Scientist: The target is zebrafish leucine-rich repeat-containing protein 39 (lrrc39): MTGVTVCCGTVNSIKALWETRIKKTKDDLKKEKEQKDRRAVGRLTGAWEDRIILAKLKEKIVTEEGRVILRIEKEEWKTLPPALVQLSQIQEWQLHRIGLQRIPRFISSFQSLIVLDLSRNSVTEIPKEIGKLTRLRELLLSYNRVSYVPEELGCCENLEKLELAMNRDLDELPTQLSNLKKLSHLDLSMNQFTTIPDCVVNLPSLEWLDMGSNILETLPDNIHRMEKLHTLWLPRNELEYLPDNISRMKSLDTLVLSKNKLRDIPPLMEGMSNLRFVNFRDNPLTYDVTLPDLNEDVEEEENDREMFGREFMNFYIQEARKRGSQNFTSVLNVMLEGVSETA

The starting nanobody, numbered sequentially rather than by an antibody scheme, is: EVQVVESGGGLVQPGGSLRLSCAASGFTFSRYSYAMAWYRQAPGNQHERVAIITSGGSTNYPDSVKGRFTISRDNAKNTGYLQMNSLKSEDTAVYYCAARYWGESYRPEYDYWGQGTQVTVSS

The predicted pose of the binder on its target:
Amino acid sequence: MTGVTVCCGTVNSIKALWETRIKKTKDDLKKEKEQKDRRAVGRLTGAWEDRIILAKLKEKIVTEEGRVILRIEKEEWKTLPPALVQLSQIQEWQLHRIGLQRIPRFISSFQSLIVLDLSRNSVTEIPKEIGKLTRLRELLLSYNRVSYVPEELGCCENLEKLELAMNRDLDELPTQLSNLKKLSHLDLSMNQFTTIPDCVVNLPSLEWLDMGSNILETLPDNIHRMEKLHTLWLPRNELEYLPDNISRMKSLDTLVLSKNKLRDIPPLMEGMSNLRFVNFRDNPLTYDVTLPDLNEDVEEEENDREMFGREFMNFYIQEARKRGSQNFTSVLNVMLEGVSETA
Amino acid sequence: EVQVVESGGGLVQPGGSLRLSCAASGFTFSRYSYAMAWYRQAPGNQHERVAIITSGGSTNYPDSVKGRFTISRDNAKNTGYLQMNSLKSEDTAVYYCAARYWGESYRPEYDYWGQGTQVTVSS
């Protein structure tokens, strides 16, 4: 180890050098401490906010009959926070009137979801990630603003109930919806459908369909392919006639056609033995038909008998046959009389 | 006040073409969803819907005019159009434009109809 040379001028220079190094070291340590403090505060603030949000969300969780449910009603949540993913074991979302504007893409993390009920919100889009929810049995989006249904909804192979009522710009469905082999309940009322989509007609398990308050003018000729359909709600459309094949819908129990533009009833409907409730009220039927009188004590039942129910339908069909035959006979008689007189 | 006015009718020979226009006024498109439709009525017949276009742009036609009639709309001009090609004598009728609006209420009660425009197809 070699010695250090020290002189009077050199001592002052060395002191200044050490003071410069000490200052620089203090400045460096101060900067490092400030940086660590900023990172620590940022991490703590973010973690604290996540803990607060999670605590608030956990207060909305209820357990009913072994199901874990997220229930929020009449509290504003325009978006759902990403922290919700930490509760991915939730089996039902019941989020009503919360002003929700979109279904988050992280919905795919909720693999245990059975029921997604977002009725009466402001949802505009169903994300394609919905197709990852293979345990989903019910998707309820009535009273929203959905205008498009993604083809990936067809991947929800366990879906049994789909409600899209009052999504007022909704006018079509993807063809892949027919892949929903378990779908038994479909509500498409109060939308802008101009026809029953082919994918709906091809749903193999559909039992209940509501397309009331749409803009339907006709029904598809192949409507009888819906072999399991028990209930068909079509009030407040613009239907002018029914296809003859409607008589082949042997499972049909309830058919509501009130407030349409129907002029006639297909005669073959007389043979629909399972049809218990049928409603033709407020249609411009060609013939004015009145059922035979009943006891005065049944006035409401008489009114119901005249405008809906199987008895009215069958009586109308019989009267239409009688009056149709009379009209033909009258036309033939006028033709024969005209020839005889001019001859 | 909402108004619907048709134009473009006239006399045409079989096989000819006409383009009908439907001008709507008195509302703001950004606040309403609506469908626009064309109906026709020949003497002694009921109104028949021959075309409809929804707010999403979907169209529908009866078999009697499918492939010959095309409905369209220009939302910037509040105007709908019906292009009628390969016209036949049975297309002779008064053609009406109608608009149905879905405002901020869930069940708009108003349909707006024009006065109609005559289309005559004769040789």

Colleague: All structures and binding changes here are computed, not measured.

Scientist: In the binder's CDR3, G103's backbone hydrogen-bonds to target R168, and S105 grazes target M166. Is G103→D with S105→G favourable?

Colleague: Slightly unfavourable, as predicted, so the starting design stays. G105 still grazes M166, while D103 only brushes M166 and R168. Losing the backbone bond may matter, although binder S33 gains a bond to R168.

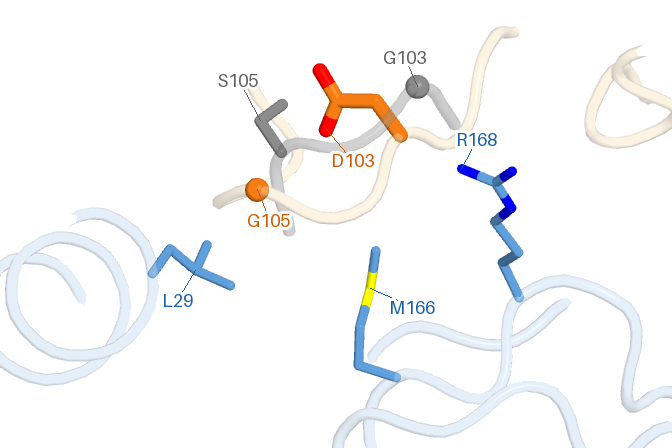
G103→D and S105→G near target L29, M166 and R168, with old side chains gray, new ones orange and target residues blue. Throughout, dashed lines are the polar contacts of just the one model drawn; the discussion ignores those that don't recur across predictions.

Scientist: Binder N60, in CDR2, rests against target T194. Does N60→T with S105→G make a better binder?

Colleague: No, a slightly poorer one in the model. T60 hydrogen-bonds to T194, but binder W102 loses its packing against target R168, which may outweigh that.

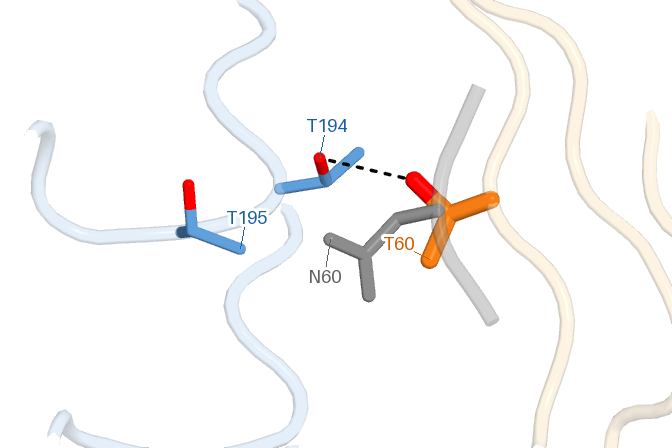
N60→T beside target T194 and T195.

Scientist: Binder G56, in CDR2, skims target D171. What's the likely effect of G56→K with S105→G?

Colleague: A large predicted gain, making this variant the incumbent. The pose shifts, and K56 forms salt bridges with target D171 and E172, hydrogen-bonds to target S147's backbone, and lies against target S147, D169 and D171. A long, positive side chain plausibly suits this acidic patch, though the mutations aren't separated.

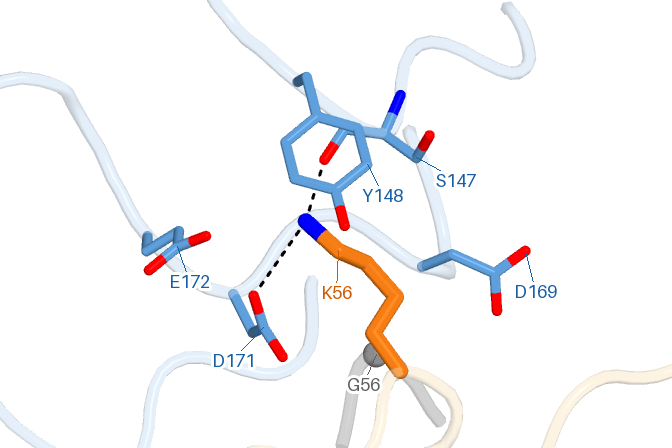
G56→K among target S147, Y148, D169, D171 and E172.

Scientist: Binder K56 holds that patch, and G103 now only brushes target M166 and R168. Is K56→G with G103→T favourable?

Colleague: Strongly unfavourable, by prediction. G56 scarcely reaches target D171, and T103 just grazes R168. The lost lysine contacts are the likeliest cause.

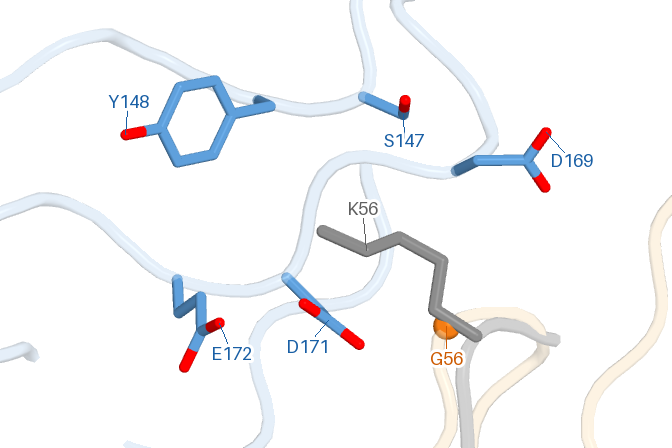
K56→G beside target S147, D169, D171 and E172.

Scientist: Binder R107, in CDR3, has no lasting contact in the incumbent. Does R107→Y, with K56→G at the acidic patch, bind better?

Colleague: No, it's expected to bind far worse. In a shifted pose, Y107 lies against target M190 and S213, but the lysine's salt bridges vanish, as does binder S33's bond to target D169. The aromatic packing apparently can't compensate.

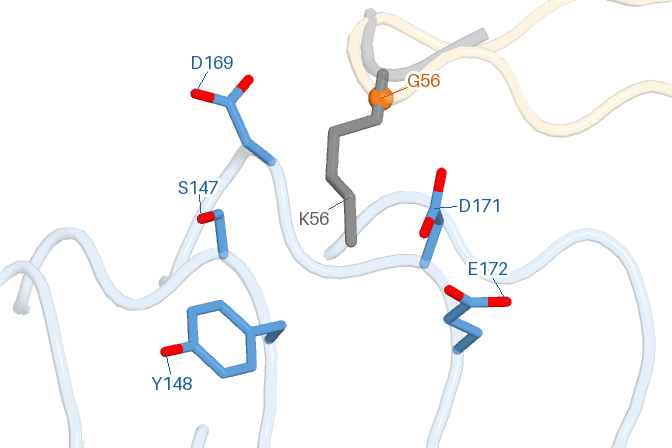
K56→G with target S147, Y148, D169, D171 and E172.

Scientist: What about K56→G at that patch with G103→S, where the binder skims target M166 and R168?

Colleague: A large loss is predicted. The pose moves, and both new residues make only glancing contact. Removing K56 is common to these large losses, which points to the lysine.

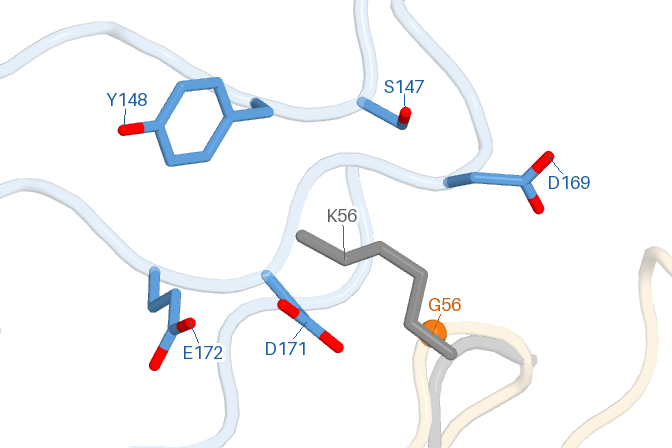
K56→G near target S147, D169, D171 and E172.

Scientist: Neither framework P62 nor R107 of the binder keeps a target contact. Is P62→K with R107→W favourable?

Colleague: Slightly favourable in the model, and both join the incumbent. K62 forms salt bridges with target E217 and E240, while W107 settles against target M190, S213 and R236. Charge pairing, the broad ring or both could be responsible.

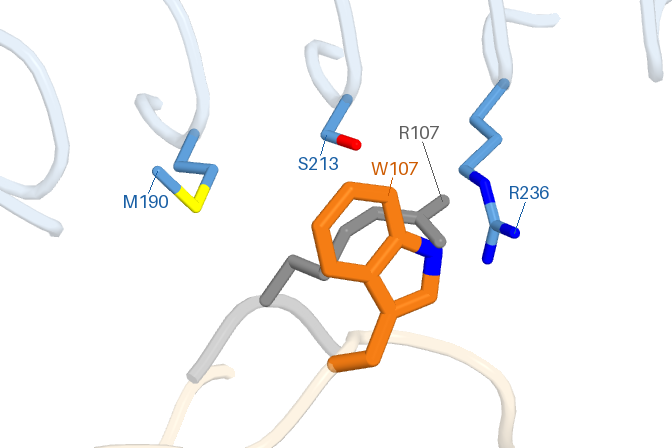
R107→W beside target M190, S213 and R236.

Scientist: Binder K56 and K62 pair with target acids, and W107 covers target M190, S213 and R236. Do K56→S, K62→P and W107→R together make a better binder?

Colleague: No, a much poorer one, as computed. S56 hydrogen-bonds to target D171, while P62 and R107 hold nothing steadily. Undoing a slight gain hardly explains this, so a short, neutral serine seems no substitute for lysine.

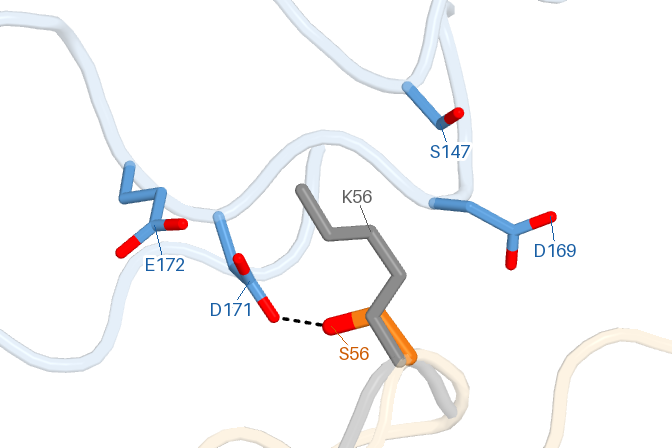
K56→S near target S147, D169, D171 and E172.

Scientist: Starting from those same contacts, what's the likely effect of K56→G, K62→A and W107→R?

Colleague: A large predicted loss. G56 merely grazes target D171, and A62 and R107 find no stable partner. Binder Y106 picks up target M190 and S213, apparently too little to replace the salt bridges and tryptophan packing.

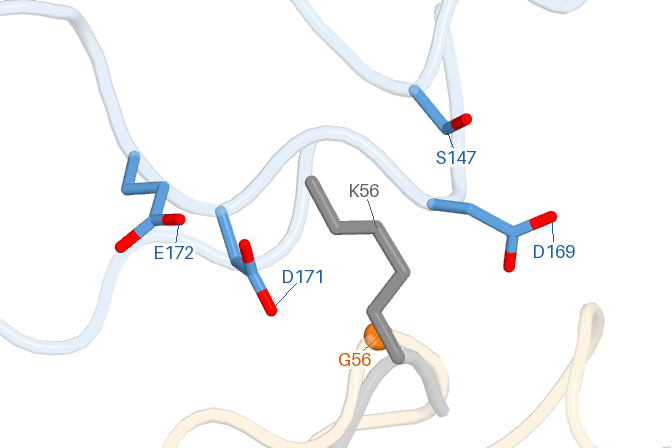
K56→G among target S147, D169, D171 and E172.

Scientist: In CDR3, G103 brushes target M166 and R168, and binder E109 has no regular partner. Is G103→S with E109→P favourable?

Colleague: It looks neutral in the model, so the incumbent stays. S103 skims R168 and P109 stays unengaged. Binder R31 gains a backbone bond to R168 while K56 loses its bridge to target E172, perhaps an even trade.

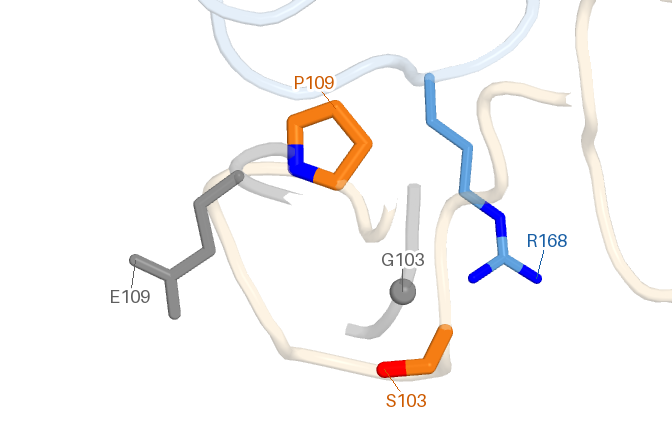
G103→S and E109→P, with target R168.

Scientist: Binder Y32, in CDR1, lacks a stable contact, S58 in CDR2 hydrogen-bonds to target D171, and G103 touches lightly as before. Do Y32→G, S58→N and G103→S make a better binder?

Colleague: No, they're predicted to leave it on par. N58 keeps the bond and presses against D171, G32 and S103 engage little, and binder E104 gains contacts with target M1 and R168. The contacts don't explain why nothing improves.

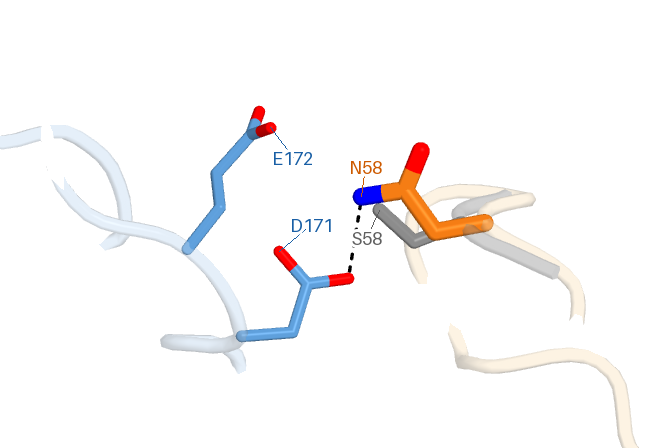
S58→N beside target D171 and E172.

Scientist: Neither Y32 nor CDR3's Y106 touches the target steadily in the incumbent. What should Y32→G with Y106→G do?

Colleague: A gain is predicted, and both are carried forward. G32 stays unengaged, and G106 grazes target M166 and M190. Binder W102 gains packing and a hydrogen bond with target N191, although K56 loses its E172 bridge. Shedding bulk may let CDR3 settle, but neither mutation is tested alone.

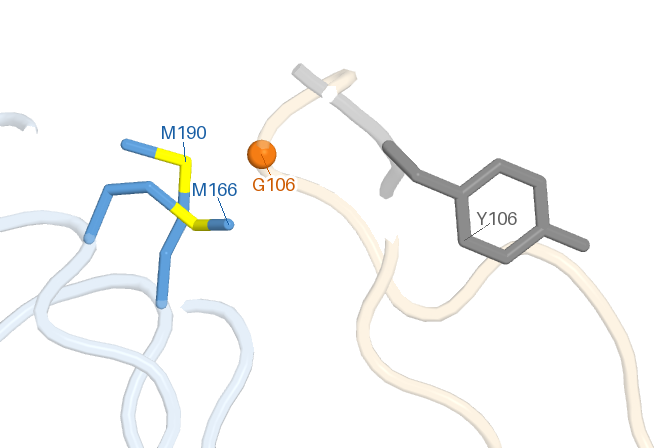
Y106→G near target M166 and M190.

Scientist: Binder R31 in CDR1 and G105 in CDR3 have no persistent contacts. Is R31→S with G105→Y favourable or unfavourable?

Colleague: Neither, by prediction, and the incumbent stays. The pose shifts, but neither new residue engages the target, which probably explains it.

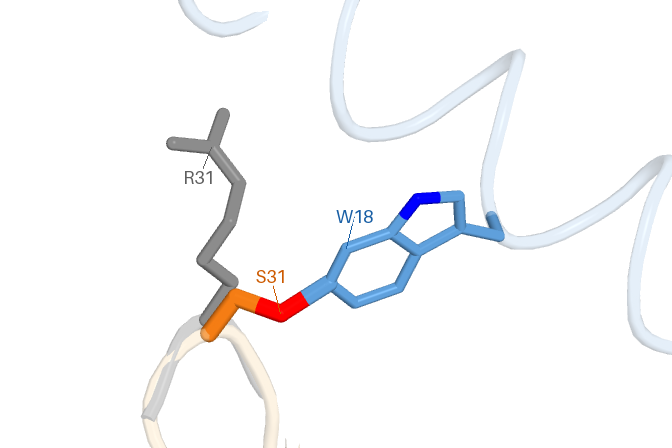
R31→S, with target W18.

Scientist: Binder S58 still hydrogen-bonds to target D171. Is the S58→R variant a better binder?

Colleague: No, the model puts them level. R58 lies against target D171 and E172 and forms a salt bridge with E172. The serine's hydrogen bond goes, as does binder Q46's to target R263, so gains and losses may cancel.

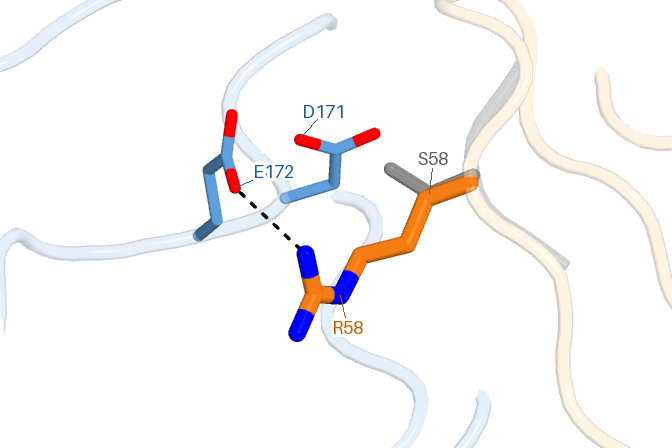
S58→R beside target D171 and E172.

Scientist: Binder W102, in CDR3, rests against target R168, N191, Q192 and I215, hydrogen-bonding to the first two. What's the likely effect of W102→Q?

Colleague: No real change is expected. Q102 hydrogen-bonds to the backbones of target N191 and S213, and binder S33 and Q46 gain bonds elsewhere. These polar contacts may make up for the ring's packing.

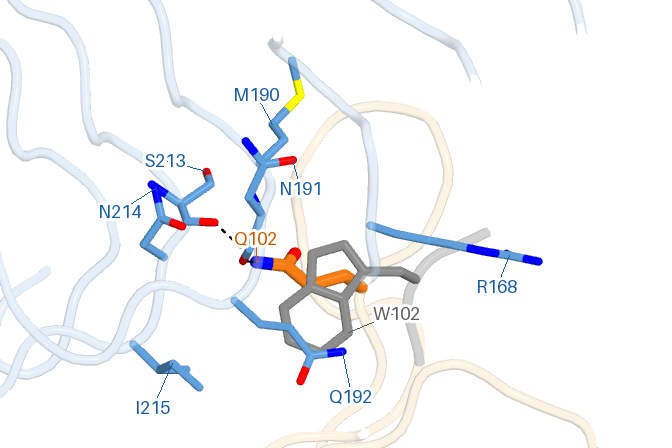
W102→Q among target R168, N191, Q192, S213 and I215.

Scientist: Which design is best overall?

Colleague: The incumbent carrying Y32→G, G56→K, P62→K, S105→G, Y106→G and R107→W, predicted to bind far better than the start, with a confidently modelled interface: EVQVVESGGGLVQPGGSLRLSCAASGFTFSRGSYAMAWYRQAPGNQHERVAIITSKGSTNYKDSVKGRFTISRDNAKNTGYLQMNSLKSEDTAVYYCAARYWGEGGWPEYDYWGQGTQVTVSS

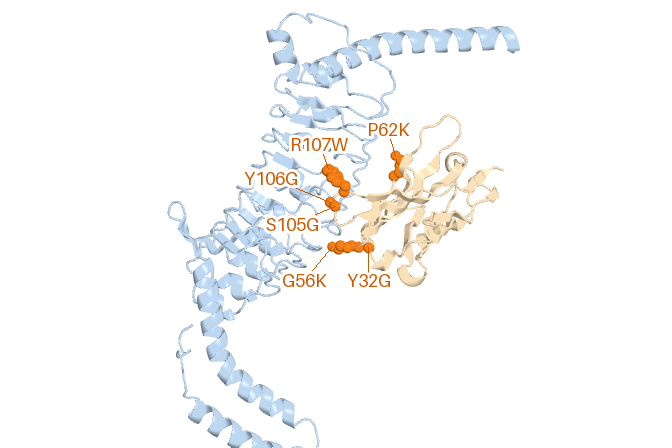
The final complex, with the target pale blue, the binder pale orange and side chains that differ from the start as orange spheres.

Scientist: What does this target want from a binder?

Colleague: The predictions chiefly favour lysine at binder position 56, reaching target S147, D169 and D171. Nearby, the binder's small polar T54, S55 and S58 hydrogen-bond to the same acidic patch, while its Y39, R49 and R100 engage target E238. Of those supporting residues, only S58 is varied, and extra positive charge there adds nothing evident.

The predictions slightly favour lysine at 62, facing target E217 and E240, together with tryptophan at 107, against target M190, S213 and R236. They also favour glycines at 32 and 106 as a pair, and accept either tryptophan or glutamine at 102. Above all, they argue against glycine or serine at 56: every variant that gives up that lysine is predicted to bind far worse.